The target was a DUF6036 domain-containing protein from Actinomycetota.

Target sequence: MSREPGALDFYGLLRTLLEHDAEFVLIGGFALGFHGVPRGTKDVDIVPDPNPANMTRLWGALESLEASPVEHADRAFEGGNSAYDTRLGRLDLMPDVIGVESYEELRANAVKAELRELGRPIWIAGRDDLVTMKQEAGRPQDLIDVQALRMAEGLEE

Starting minibinder: MEDYYIGDNLRIQPATIDGVDRYYVRVRSNNEVLMYTLRPDDPDFDEIVAEFEEAYREAEGDPDALLERVEALLAAAAR

Predicted structure:
């Protein structure tokens, strides 16, 4: 029985992942926000550490979230990217996002964010990696995001 | 650094990003969340907060209108 998607609870989603000791890097619209690009987003996008022990912990977190695979989505999710409707909103699991050579490189370039409500740090994709991912996706909105990331960098001086 | 709350949908809270203190803005609409960061030493900080309060009043309880108005304000401020 599929659960209807709940309203996005960003903190609750991330907190559940952290409580299960999942290792991941935040990408997508939330990552843009941390780099000064204001964007409304409907989901949380993460790149998980592909390490089997980490994937086991991540599956445990997904079970706790009562996650259901998105069934009307493309079948490209096997061994690749997938999306889940959870009781706390949509979570996109993106191990094969184009523009990322390896989790290790993404994580090495990531920035640490400490939000008081989480109680533990999260890792946000670095600006250059976000630009690369957007350029590889190449949709009109992605190219707009690239320009916005570059403008935000210039304002930080 | 203090928390700022504007209605139920807009929060401005302290965060540390890459070791640097920032304000983290979060706006929740019906199906979206907008996130943004502000410098605590932004000379326009009080004006920005006042503009968020005006956007909240103008949205008249419509959380999607609030998110749109805040997004537009932040895009203009980034210039």
């Amino acid at each position: 029985m599929s659960r209807e998607p709940g309203a996005l609870d960003f903190y609750g989603l991330l907190r559940t992942l952290l409580e299960h000791d999942a290792e991941f890097v935040l990408i997508g619209g939330f990552a843009l926000g941390f780099h000064g690009v204001p964007r409304g987003t409907k989901d949380v996008d993460i790149v998980p550490d592909p390490n089997p022990a980490n994937m086991t912990r991540l599956w445990g977190a997904l079970e706790s979230l009562e996650a259901s695979p998105v069934e009307h989505a493309d079948r490209a999710f096997e061994g690749g990217n997938s999306a889940y409707d959870t009781r706390l909103g949509r979570l996109d699991l993106m191990p094969d996002v184009i523009g990322v050579e390896s989790y290790e490189e993404l994580r090495a370039n990531a920035v640490k964010a400490e939000l008081r409500e989480l109680g533990r740090p999260i890792w946000i994709a670095g600006r250059d990696d976000l630009v690369t991912m957007k350029q590889e996706a190449g949709r009109p909105q992605d190219l707009i995001d690239v320009q916005a990331l570059r403008m935000a960098e210039g304002l930080e001086e | 650094m203090e928390d700022y709350y504007i209605g139920d949908n807009l929060r401005i809270q302290p965060a540390t990003i890459d070791g640097v203190d920032r304000y983290y803005v979060r706006v929740r609409s019906n199906n979206e969340v907008l996130m943004y960061t502000l410098r605590p030493d932004d000379p326009d900080f009080d004006e920005i907060v006042a503009e968020f309060e005006e956007a909240y009043r103008e949205a008249e309880g419509d959380p999607d209108a609030l998110l749109e108005r805040v997004e537009a304000l932040l895009a203009a401020a980034a210039r």

All structures and binding effects here are computed estimates, which only experiments could confirm.

The first mutant combined Ala15→Met, Asn31→Ser, Val33→Thr and Met35→Val in the binder. Ala15 and Asn31 had only grazed the target, while Val33 lay against its Leu8 and Phe30, and Met35 against its Phe10, Phe30 and Phe34. The predicted outcome was a gain in binding, making this mutant the incumbent, or best design so far. Met15 reached the target's Phe34, Ala113 and Leu115, Thr33 kept a backbone hydrogen bond to its Thr41, and Val35 stayed on its Phe30 and Phe34. Methionine's added nonpolar contact may have helped, though no substitution was tested alone.

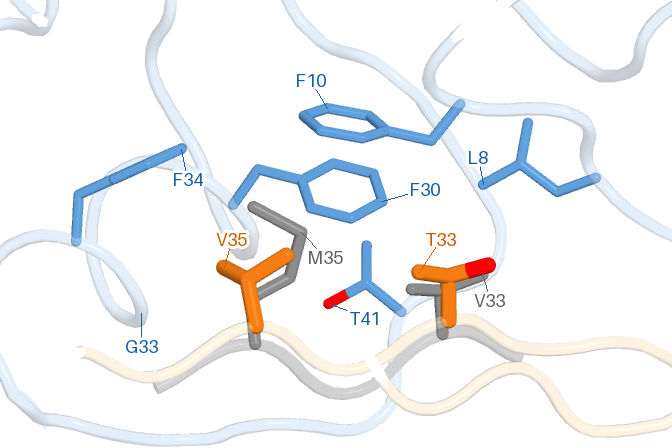
Met35→Val and Val33→Thr near the target's Phe10, Phe30, Phe34 and Thr41, with old side chains gray, new ones orange and target residues blue. Here and below, any dashes link polar atoms that lie close in one sampled model; only those that persist from model to model count as bonds in the text.

Met15→Arg, Arg28→Lys, Asn30→Asp and Glu71→Gln came next. Met15 had supplied nonpolar packing, Arg28 and Asn30 made only glancing contact, and Glu71 hydrogen-bonded to the target's Gly40 backbone. Modelled binding was far weaker than the incumbent's. Arg15 formed a salt bridge with the target's Glu117, but left its Phe34 and Ala113 and approached its positive Arg116. Lost packing and charge repulsion plausibly contributed.

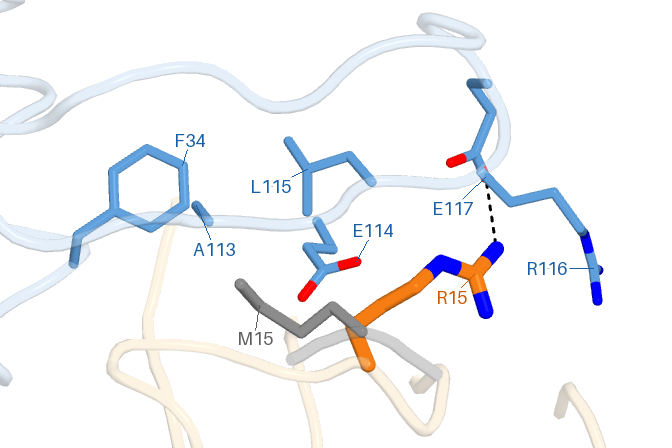
Met15→Arg with the target's Phe34, Ala113, Arg116 and Glu117.

Arg26→Phe replaced a strand residue resting on the target's Tyr11. Binding probably persisted unchanged, according to the prediction, and the incumbent stayed. The ring touched both Phe10 and Tyr11 of the target, so this site apparently accepted either side chain.

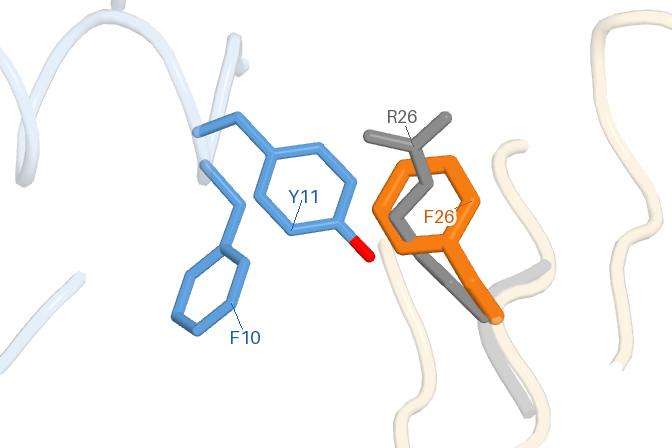
Arg26→Phe beside the target's Phe10 and Tyr11.

Ser29→Thr altered a loop residue with no lasting target contact. The computed outcome was no real change in binding, and serine was retained. Threonine likewise stayed clear of the target, leaving its extra methyl group little to do.

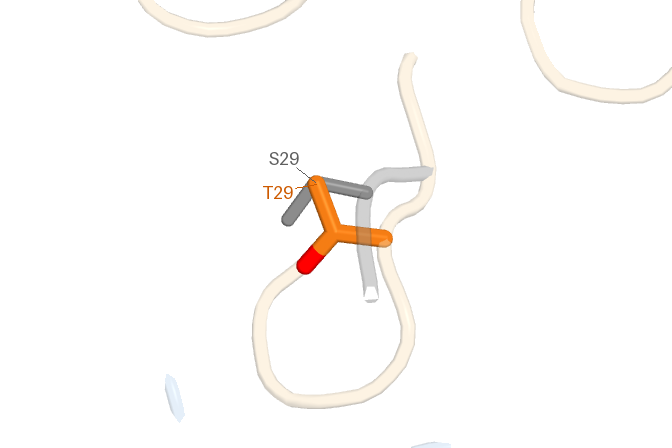
Ser29→Thr, with no target residue close enough to draw.

Tyr36→Val changed a strand residue lying against the target's Gly36 and Pro38. Predicted binding was stronger than the incumbent's, and this mutant took its place. Valine kept both contacts, while the binder's neighboring Thr37 gained hydrogen bonds to the target's Gly33 and Gly36 backbone. A compact, β-branched side chain suits a strand and may have let this one settle closer.

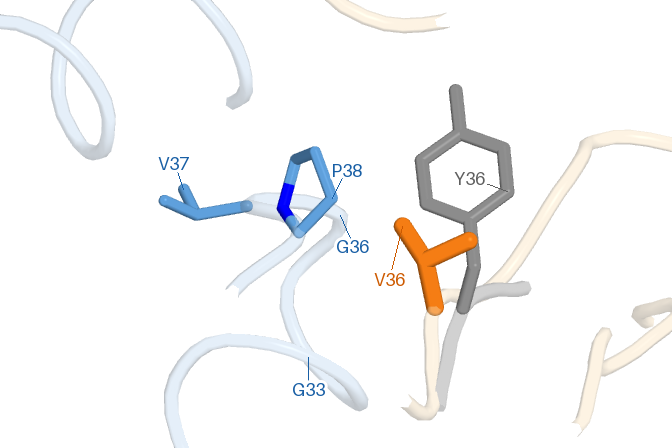
Tyr36→Val against the target's Gly33, Gly36 and Pro38.

Another mutant carried Arg11→Asn, Ile17→Glu, Arg28→Ile and Val35→His. The arginines had merely brushed the target, Ile17 touched its Val111, and Val35 its Phe30 and Phe34. Binding was expected to deteriorate, so the mutant was dropped. His35 hydrogen-bonded to the target's Phe30 backbone but no longer packed on its Phe34, and Glu17 put a charge beside its Val111. Either polar group could have suited these nonpolar surfaces poorly.

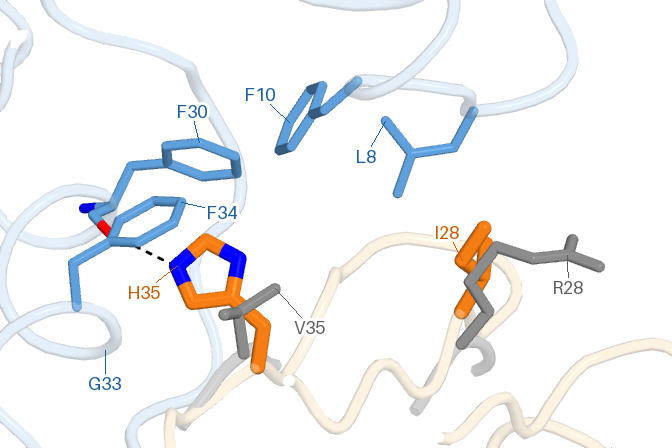
Val35→His and Arg28→Ile near the target's Leu8, Phe30 and Phe34.

Ser31→Glu modified a loop residue at the fringe of the target's Thr41 and Lys42. The prediction showed no real change in binding, leaving the incumbent in place. Glutamate did form a salt bridge with that lysine, but such pairs often gain little when water competes for both charges.

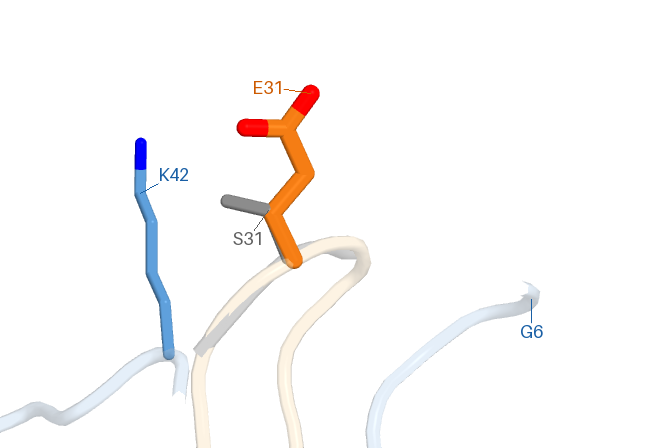
Ser31→Glu near the target's Gly6 and Lys42.

Met15→Gln, Val35→Thr, Arg39→Trp and Glu71→Leu were tried together. Met15 and Val35 had both touched the target's Phe34, while Arg39 and Glu71 hydrogen-bonded to the backbone of its Leu155 and Gly40, respectively. Computed binding was far weaker than the incumbent's, with no reliable placement of the binder. New contacts could not be read, although making two nonpolar contact residues polar was one plausible cause.

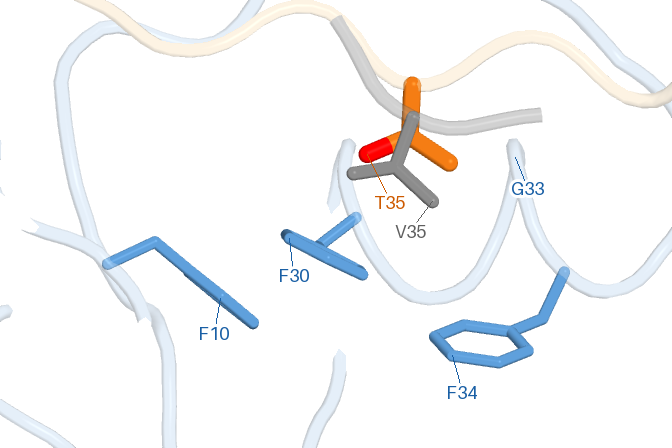
Val35→Thr with the target's Phe10, Phe30 and Phe34.

Tyr24→Lys replaced a strand residue packed against the target's Tyr11 and Leu115. Predicted binding improved, and this became the incumbent. Lysine preserved both contacts while adding a hydrogen bond to the target's Tyr11 and a salt bridge to its Glu117. Its hydrocarbon stem apparently took over the ring's packing while its charged tip reached polar partners.

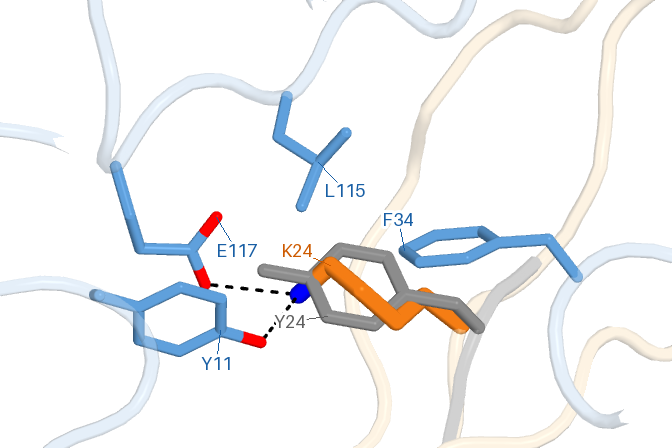
Tyr24→Lys among the target's Tyr11, Leu115 and Glu117.

The next mutant joined Pro14→Tyr, Asp18→Ile, Arg22→Tyr and Glu32→His. Pro14 had rested on the target's Arg116, Asp18 hydrogen-bonded to its Lys112 backbone, Arg22 skimmed its Glu156, and Glu32 lay along its Gly40 to Lys42. The modelled outcome was a large loss of binding, and no trustworthy arrangement of the complex emerged. Isoleucine cannot make aspartate's side-chain hydrogen bond, but the cause remained unresolved.

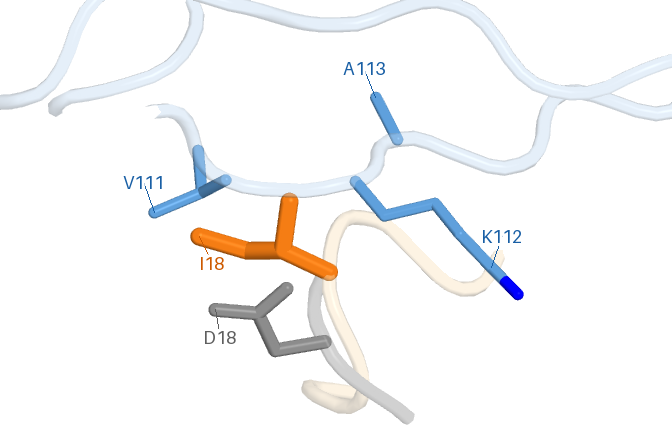
Asp18→Ile by the target's Val111, Lys112 and Ala113, with the mutant overlaid on the earlier design's pose.

Lys24→Arg was then combined with Arg28→Phe, Glu71→Gln and Leu74→Met. Lys24 had engaged the target's Tyr11, Leu115 and Glu117, Arg28 grazed its Leu8, Glu71 bonded to its Gly40, and Leu74 touched its Pro38. Binding was predicted to be far weaker than the incumbent's. Arg24 kept the salt bridge but lost the hydrogen bond to the target's Tyr11 and the packing on its Leu115, and Gln71 lost its hydrogen bond too. Conserving charge at position 24 may not have been enough, though the other substitutions could share responsibility.

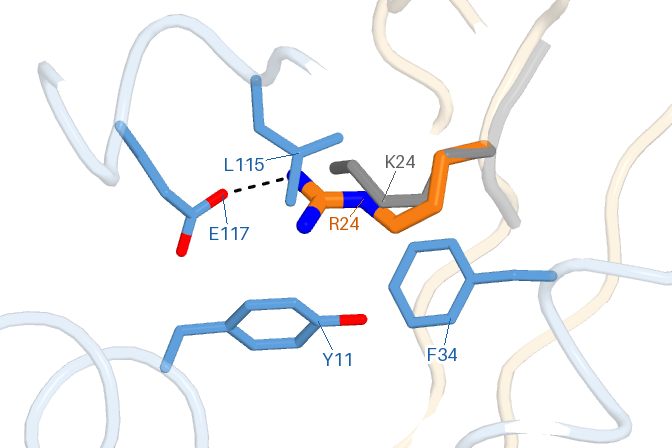
Lys24→Arg with the target's Tyr11, Leu115 and Glu117.

Thr16→Arg, Asn30→Pro, Val36→Phe and Ala59→Leu followed. Thr16 had paired backbone to backbone with the target's Glu114, Val36 touched its Gly33, Gly36 and Pro38, and the other two made no persistent contact. Binding deteriorated sharply in the model. Arg16 kept the pairing, but Phe36 lost contact with the target's Gly36, and the binder's Thr37 lost hydrogen bonds to the target's Phe34 and Gly36. This fitted the idea that a ring at position 36 held the strand away, without isolating that effect.

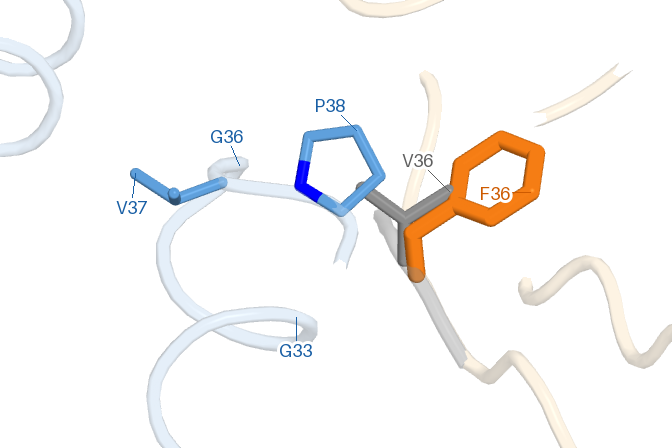
Val36→Phe against the target's Gly33, Gly36 and Pro38.

A further mutant contained Arg28→Glu, Ser31→Trp, Arg39→Ala and Leu74→Tyr. Arg28 and Ser31 had been marginal contacts, Arg39 bonded to the target's Leu155 backbone, and Leu74 met its Pro38. The predicted outcome was a loss of binding. Glu28 paired with the target's Arg3 and Trp31 lay on its Glu4 and Ala7, but Ala39 lost contact, and packing thinned at binder positions 24, 35 and 36. New contacts near the target's N-terminus seemingly failed to offset these losses.

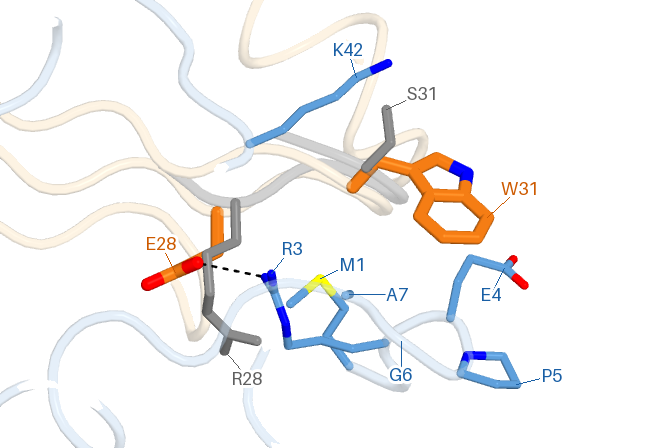
Ser31→Trp and Arg28→Glu near the target's Arg3, Glu4 and Ala7.

Pro14→Leu, Arg26→Tyr, Val35→Asp and Leu74→Val changed residues that touched, respectively, the target's Arg116, Tyr11, phenylalanine cluster and Pro38. Modelled binding fell far below the incumbent's. Asp35 kept the target's Phe30 but lost its Phe10 and Phe34, and the binder's Lys24 lost its salt bridge. Placing a carboxylate among aromatic rings was probably costly, in keeping with the other polar replacements at position 35, although each came with additional changes.

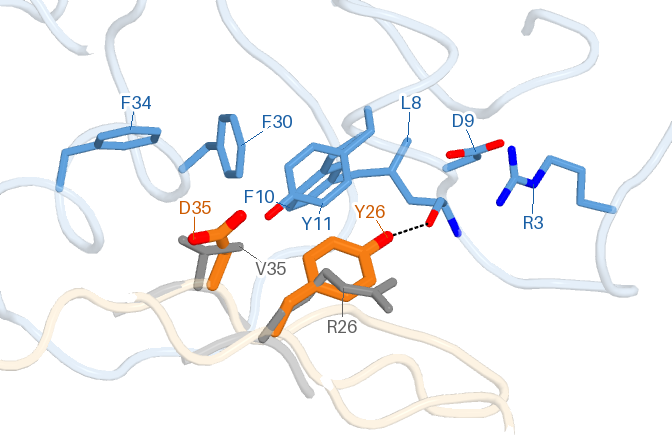
Val35→Asp and Arg26→Tyr near the target's Phe10, Tyr11, Phe30 and Phe34.

Ile17→Leu altered a strand residue touching the target's Phe34 and Val111. Binding was expected to persist unchanged, and isoleucine stayed. Leucine traded the target's Phe34 for its Ala113, apparently exchanging one nonpolar contact for a comparable one.

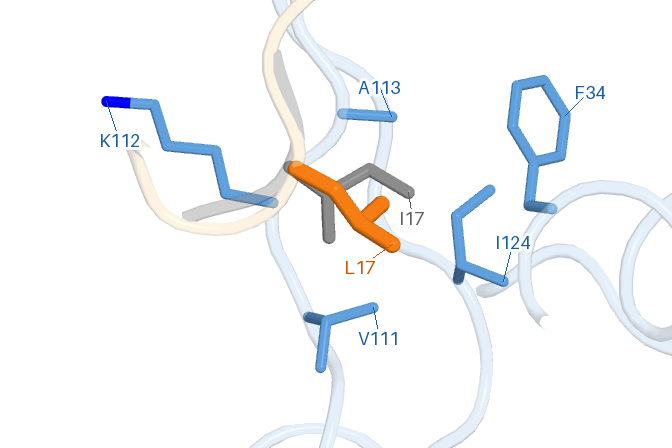
Ile17→Leu among the target's Phe34, Val111 and Ala113.

Thr37→Ile replaced a residue that packed on the target's Phe34 and hydrogen-bonded to the backbone of its Gly33, Phe34 and Gly36. The computed outcome was a loss of binding, so threonine was kept. Isoleucine retained the packing and the backbone-to-backbone bond with the target's Gly33, but lost the other hydrogen bonds. The hydroxyl had probably been satisfying backbone carbonyls at the end of a target helix.

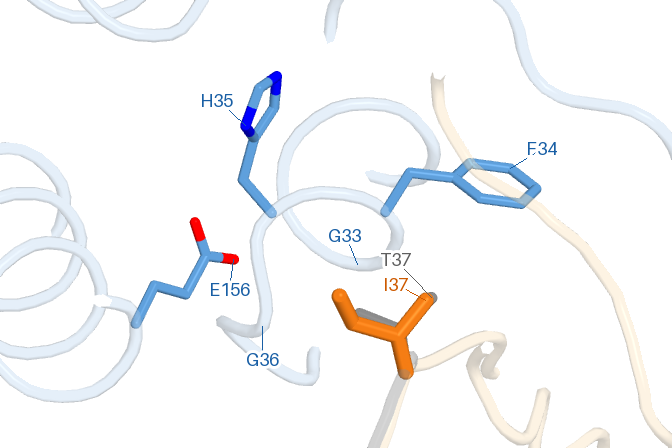
Thr37→Ile beside the target's Gly33, Phe34 and Gly36.

Arg39→Met removed a loop side chain hydrogen-bonded to the target's Leu155 backbone. Predicted binding was on par with the incumbent's, which remained. Methionine only brushed the target's Glu156, suggesting that the lost bond had contributed little.

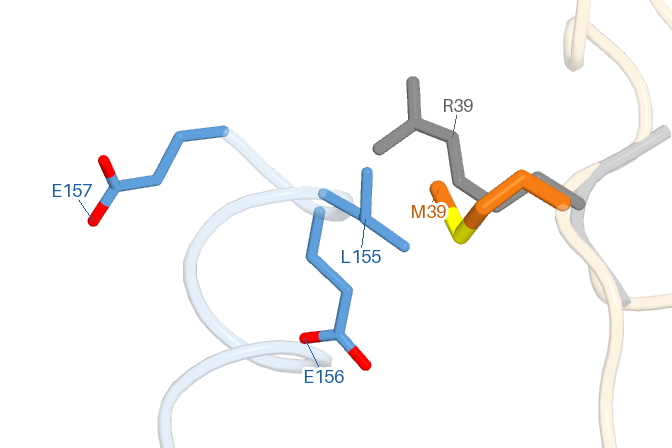
Arg39→Met near the target's Leu155 and Glu156.

The best design carried Ala15→Met, Tyr24→Lys, Asn31→Ser, Val33→Thr, Met35→Val and Tyr36→Val. It had a confidently modelled interface and was predicted to bind far better than the starting design.

Final sequence: MEDYYIGDNLRIQPMTIDGVDRYKVRVRSNSETLVVTLRPDDPDFDEIVAEFEEAYREAEGDPDALLERVEALLAAAAR

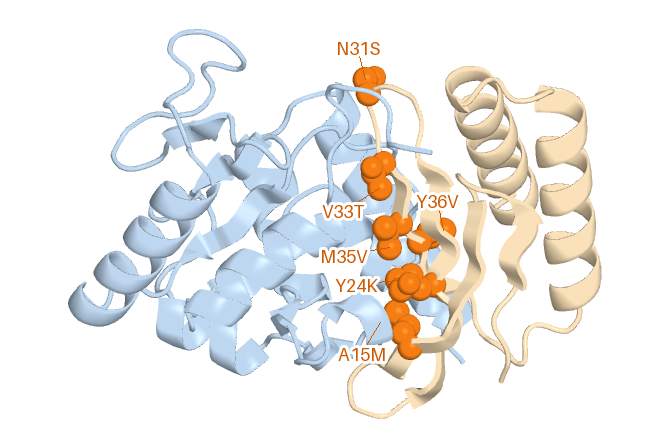
The final complex, with the target pale blue, the binder pale orange and side chains differing from the start as orange spheres.

The predictions favored a binder that laid backbone hydrogen bonds along the target's Lys112 and Glu114, through positions 18 and 16, and along its Thr41 and Gly33, through positions 33 and 37. The clearest side-chain preferences were for compact valine at 36 against the target's Gly36 and Pro38, threonine's hydroxyl at 37, and lysine at 24 spanning the target's Tyr11, Leu115 and Glu117. Combined substitutions also pointed to nonpolar residues at 15, 17 and 35 around the target's Phe34.

The changes to avoid, on these predictions, were polar or charged groups on that nonpolar patch, an aromatic ring at 36 and removal of the hydroxyl at 37. Binder positions 26, 29, 31 and 39 tolerated the single substitutions tried, and extra contacts at the rim brought no evident gain in predicted binding.